The binder covers a mostly helical surface of its target, a putative transcriptional regulator, where an exposed phenylalanine lies among arginines, a lysine and glutamates. All structures here are predicted, and every verdict on binding comes from a computed assessment of their interfaces, not from measurement.

The target sequence is: MSGVIPEFYQIGELARRAAVSARTIRFYEEKGLLGAPARTSGGMRLYDERDVNRVKIIRRLHHVGLGLEDIKSLLGVSEDAPRAERVEKTLSVLNIEAERSRQKIAQLQAESLEREEAISLVSKCRECAVESCPIHCPPQHHVI

The starting design, a 63-residue minibinder, is: SEDEEQDRRDFREVAAYALKLGLITEDQVAAMDGSWAALADFMMKNFTDDEIIELLEADFANQ

Co-folded model of the target and the binder:
Amino acid sequence: MSGVIPEFYQIGELARRAAVSARTIRFYEEKGLLGAPARTSGGMRLYDERDVNRVKIIRRLHHVGLGLEDIKSLLGVSEDAPRAERVEKTLSVLNIEAERSRQKIAQLQAESLEREEAISLVSKCRECAVESCPIHCPPQHHVI
Amino acid sequence: SEDEEQDRRDFREVAAYALKLGLITEDQVAAMDGSWAALADFMMKNFTDDEIIELLEADFANQ
Repeated sequence: MSGVIPEFYQIGELARRAAVSARTIRFYEEKGLLGAPARTSGGMRLYDERDVNRVKIIRRLHHVGLGLEDIKSLLGVSEDAPRAERVEKTLSVLNIEAERSRQKIAQLQAESLEREEAISLVSKCRECAVESCPIHCPPQHHVI
Repeated sequence: SEDEEQDRRDFREVAAYALKLGLITEDQVAAMDGSWAALADFMMKNFTDDEIIELLEADFANQ
């Protein structure tokens, strides 16, 4: 690949290259996830390949579970910081998101278990002769 | 300017969709006074990241 990248893209080309909407790019600019773009004399936004890569990085980090605020904090780390410090910051954020993911998994597992218990209880209603559920039956015995 | 017009368009389209989804109220939209910056701030403070992404990536071009 040649090392020469075309000089500038307009917002539509950035959006296409990064596989996001132009609204997403404008939102990232407004919230400081993406820096203010260079502009033409007519005020048109100009972007380069660094902007494409930054949008792609934001998307990848979000896909692996980082929230937008955590991504903003991570990408705000200075290039002047030692690499080891940047690595530790990245690991800290990823560990927080991993814990959030584990909590979400546990919640879904609890909900699934509750549903399986309800299925088990209602399955016993196949042998029940009453037409209307008695008050003393658990609420999970709601026959529809 | 072109930026101001695009920001007003983004505000209108995103606010309308957020109203349709029940994520904001008419009074909240009115309080933003058509400002994209105000809507972006509101979304970051009050919506989940999934709700934000849904609003930003909706295909308004096909509506």

Binder helix 1 faces the target's R23, R26, R39 and R45, helix 3 lies over its F27, E30 and K31, and helix 4 runs from its L68 and H62 to its S21. Every mutation is made in the binder, on the running best.

The first variant, E57Y, replaces a helix 4 glutamate that touches target V20 and hydrogen-bonds to target S21 and T24. It ranks lower than the start and is dropped. No reliable pose emerges, perhaps because the bulky ring cannot reproduce those polar contacts.

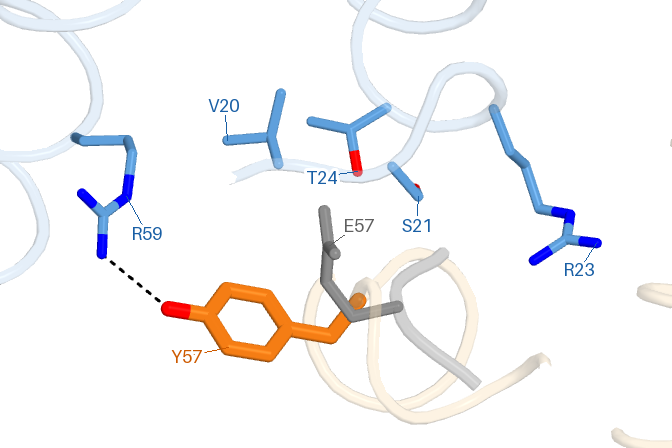
E57Y near target V20, S21 and T24, with the old side chain gray, the new one orange and target residues blue. Throughout, dashed lines are the polar contacts of just the one model drawn; the text counts only contacts that most of the models share.

D49E lengthens a helix 4 aspartate that meets target H62, G67 and L68, while F60L changes a loop residue resting on target R23. The pair is predicted to be beneficial and becomes the running best. E49 trades a hydrogen bond to the target's L68 backbone for one to H62, L60 stays against R23, and binder E57 shifts to a salt bridge with target R59. The longer reach at 49 may help, but neither mutation is tested alone.

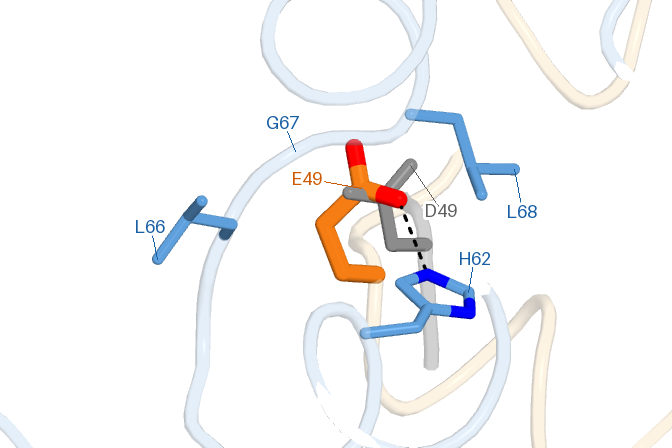
D49E beside target H62, G67 and L68.

Next, E49D reverses the change beside target H62, and L56A trims a helix 4 leucine lying against target R23, T24 and F27. This variant ranks far lower. D49 pairs with target K31, while A56 keeps its backbone hydrogen bonds but no longer reaches T24 or F27. Lost nonpolar contact is a plausible cause, although the reversion may contribute.

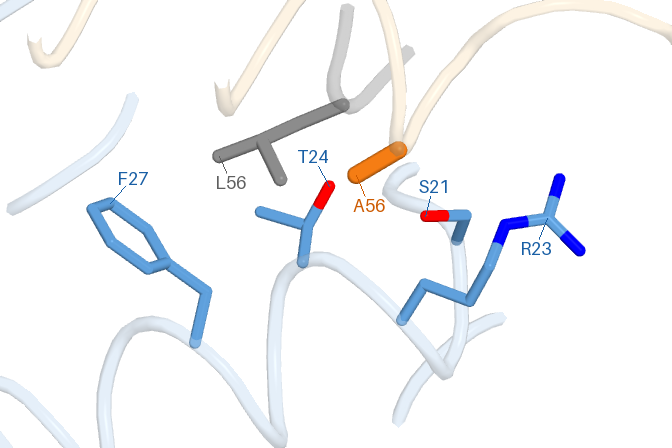
L56A with target S21, R23, T24 and F27.

D3E alters a helix 1 partner of target R39 and R45, L56I reshapes the leucine on target F27, and E57P removes a side chain bonded to target R59 and H63. Together they are predicted to be strongly deleterious, and the binder cannot be placed with confidence. Proline and a β-branched isoleucine side by side may distort helix 4.

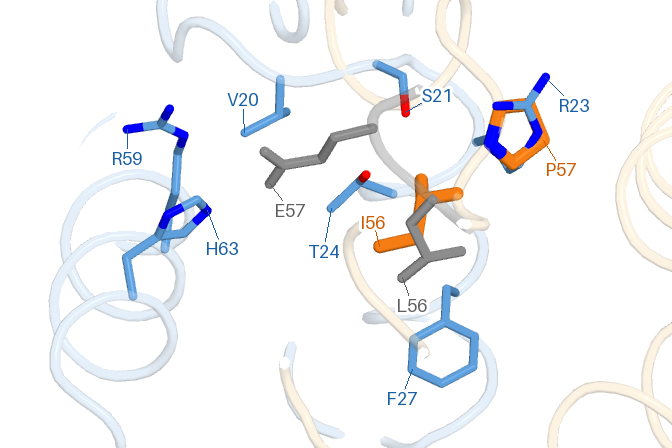
L56I and E57P laid onto the earlier pose, near target T24, F27 and R59.

A37I enlarges a helix 3 alanine that touches target E30. The result ranks far lower. I37 still meets E30, but helix 4 contacts rearrange, and binder E57 leaves target R59 for S21. A branched side chain here may shift how the whole binder sits.

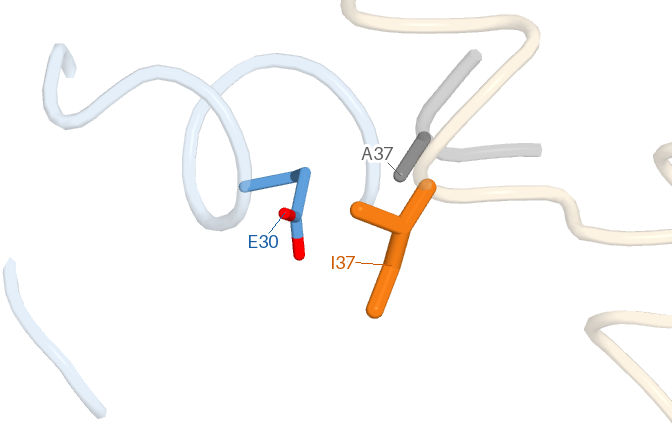
A37I next to target E30.

In helix 4, I52M changes a residue nestled against target F27, H62 and L68, and E57N removes the charge paired with target R59. The predicted effect is strongly deleterious. M52 keeps F27 and L68 but loses H62, N57 hydrogen-bonds to target S21 and T24, and binder L60 leaves target R23. Looser packing or the missing charge could be responsible.

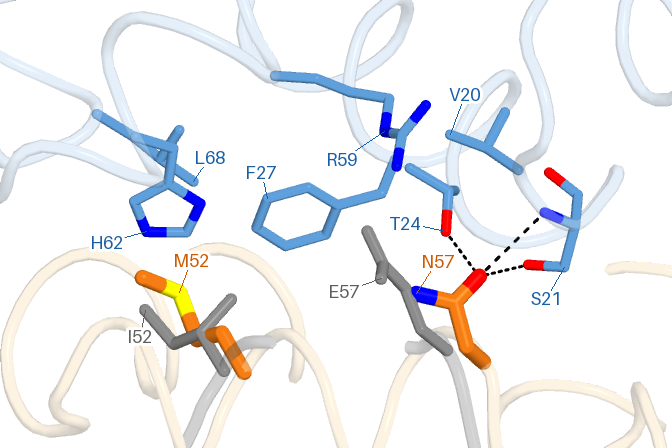
E57N and I52M among target S21, T24, F27 and L68.

D10F replaces a helix 1 aspartate that forms salt bridges with target R23 and R26. It ranks higher and joins D49E and F60L in the running best. The ring lies against target A22, R23 and R26, and binder D7 gains a salt bridge to target R45. Arginine has a long hydrocarbon stem and a flat head, which probably give the ring enough surface to outweigh the lost ion pairs.

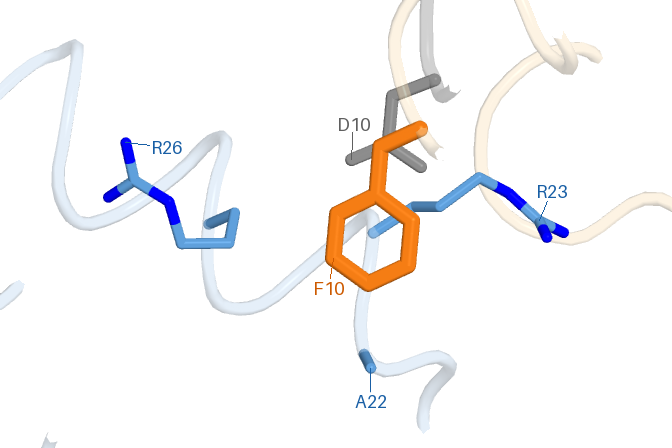
D10F with target A22, R23 and R26.

W36D substitutes the helix 3 tryptophan that contacts target R26, F27 and E30 and hydrogen-bonds to the R26 backbone. The variant falls far lower in rank and has no dependable pose. Aspartate presumably leaves F27 less covered while bringing a like charge toward E30.

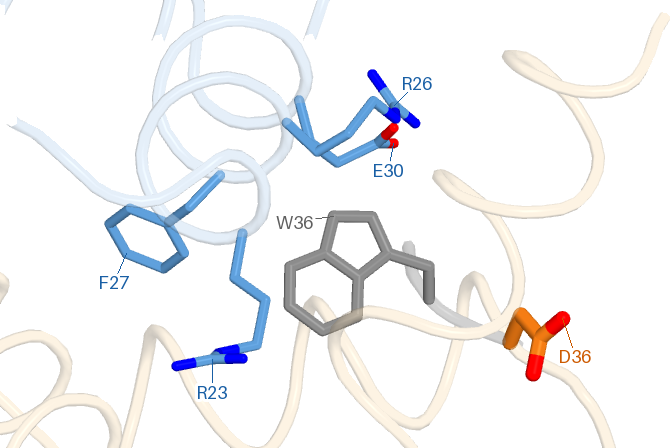
W36D laid onto the earlier pose, near target R26, F27 and E30.

Q6D changes a helix 1 residue that only grazes target I11 and R45, F47L a loop residue without a stable target contact, and E49S the glutamate bonded to target H62 and the L68 backbone. The combination is predicted to be beneficial, and all three are carried forward. S49 keeps the backbone bond and fits against target G67 and L68, while binder D50 takes over the bond to H62. A small polar residue may suit this target loop, though the credit cannot be apportioned.

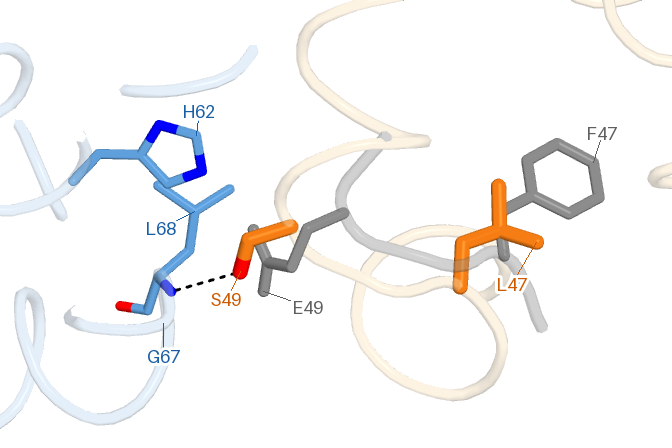
E49S and F47L, shown with target H62, G67 and L68.

D7E in helix 1 and D41E in helix 3 lengthen aspartates paired with target R26 and K31, respectively. The prediction is neutral, so the running best stands. Both salt bridges persist, with E7 also close to the like charge of target E30, suggesting that these flexible partners accommodate either length.

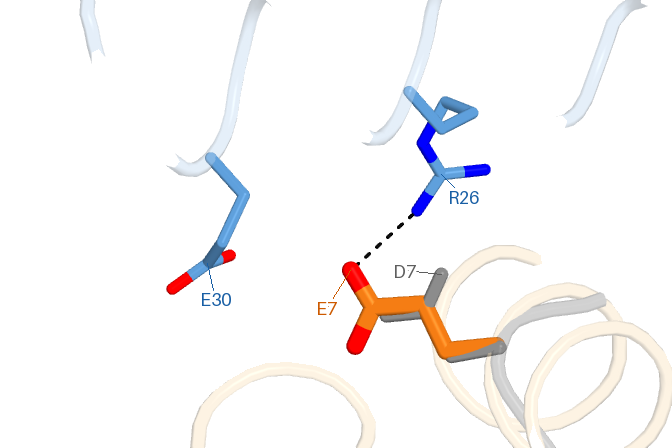
D7E beside target R26 and E30.

E13Y replaces a helix 1 glutamate paired with target R23, and M43I a helix 3 methionine on target F27. This design ranks far lower. Y13 finds no lasting contact, I43 still touches F27, and binder S49 loses its bond to the target's L68 backbone. Either the lost salt bridge or branching at 43 could explain the drop.

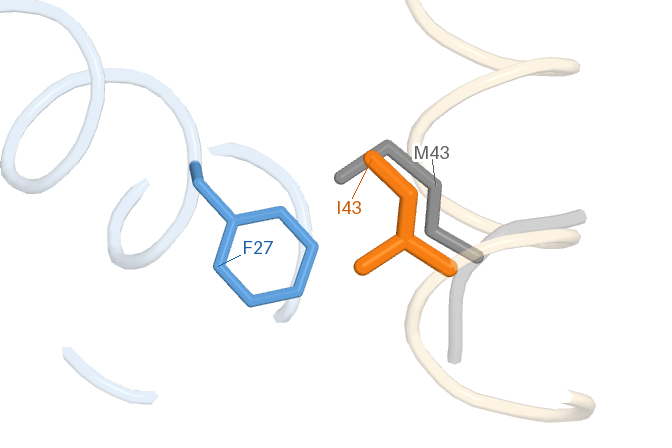
M43I against target F27.

W36K exchanges the tryptophan on target F27, and E57W the glutamate that now again hydrogen-bonds to target S21 and T24. The two are predicted to be strongly deleterious, with no trustworthy pose. Their effects are not separated, but the earlier single mutations suggest that both original side chains matter.

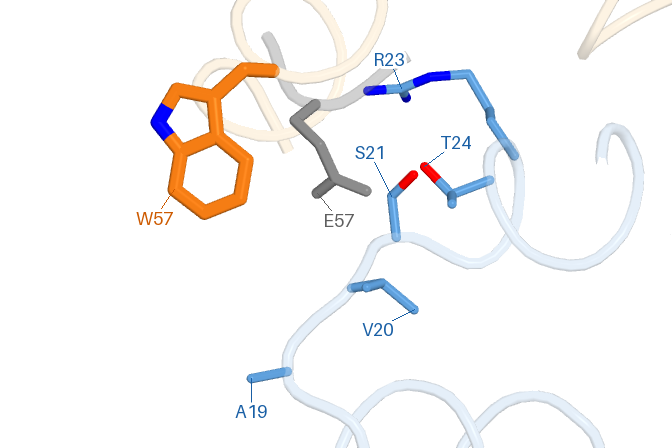
E57W laid onto the earlier pose, near target V20, S21 and T24.

L55K places a positive charge at a helix 4 position that only brushes target R23. It ranks far lower, and the binder's placement becomes uncertain. So slight a contact hardly explains this, and the leucine may instead support the binder's own fold.

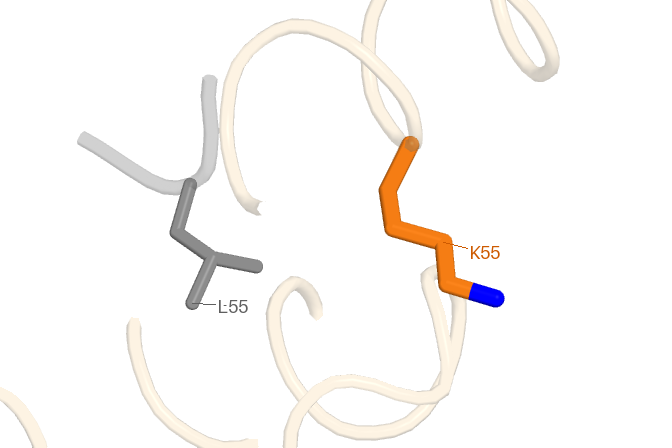
L55K laid onto the earlier pose, with no target residue close enough to draw.

M43L alters the methionine on target F27, and A58G a loop residue whose backbone hydrogen-bonds to target R23. The variant ranks about level with the running best and is not kept. L43 maintains the contact with F27, whereas G58 has no consistent partner. Leucine seems an adequate substitute, and the loop's bond appears dispensable in this setting.

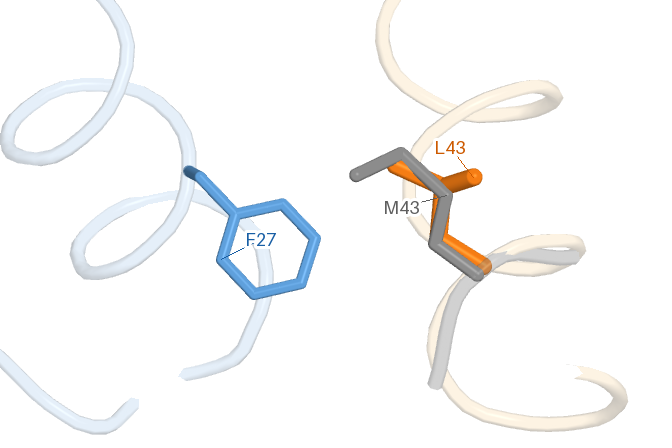
M43L against target F27.

L55D puts a negative charge in place of the leucine that skims target R23. This is predicted to be strongly deleterious. D55 makes no persistent target contact, and the other contacts offer no explanation. That both charges fare poorly suggests a need for a nonpolar side chain within the binder.

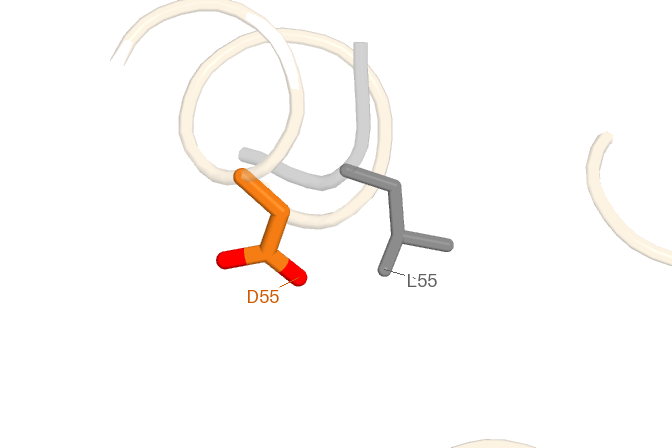
L55D, with no target residue close enough to draw.

M43G removes a side chain from target F27, and D50P replaces the helix 4 aspartate bonded to target H62. The pair ranks far lower and yields no credible pose. Both contacts are presumably lost, and either glycine or proline could also disturb its helix.

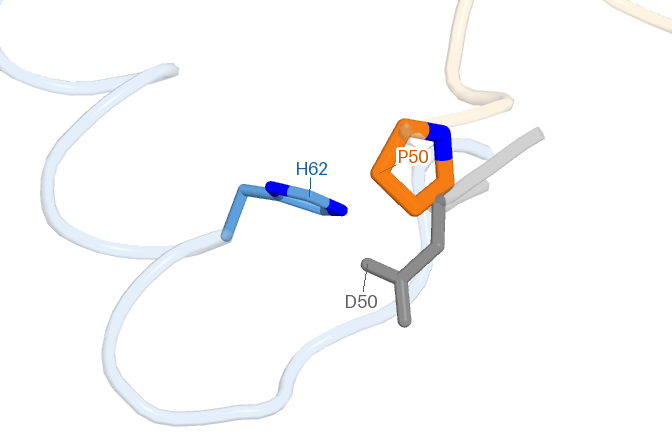
D50P laid onto the earlier pose, near target H62.

The best design overall carries Q6D, D10F, F47L, D49S (by way of E49) and F60L, and it ranks far higher than the start, with a confidently predicted interface.

Its sequence is: SEDEEDDRRFFREVAAYALKLGLITEDQVAAMDGSWAALADFMMKNLTSDEIIELLEADLANQ

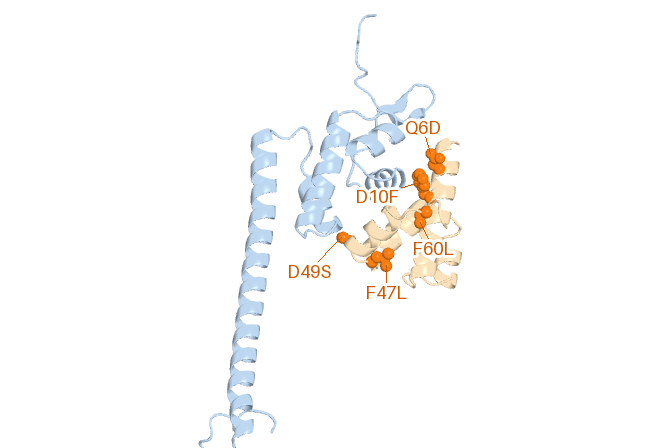
The final complex, with the target pale blue, the binder pale orange and side chains that differ from the start as orange spheres.

The predictions favor a binder that surrounds target F27 with nonpolar side chains: tryptophan at 36, alanine at 40, methionine or leucine at 43, and M44, I52 and L56. Against the target's arginines they favor an aromatic ring at binder position 10, with acids retained at 3, 7 and 13, and another acid at 41 for target K31. Aspartate and glutamate appear interchangeable at 7 and 41. Helix 4 is held at its ends by polar residues, with S49 bonding to the target's L68 backbone, D50 to target H62, and E57 to target S21 and T24.

The predictions disfavor a bulky branched residue at 37, an aromatic ring at 57, and charge at 36 or 55, even though 55 scarcely meets the target. On the weaker evidence of combined mutations, they also argue against shrinking 43 or 56, giving either a β-branch, or placing proline in helix 4.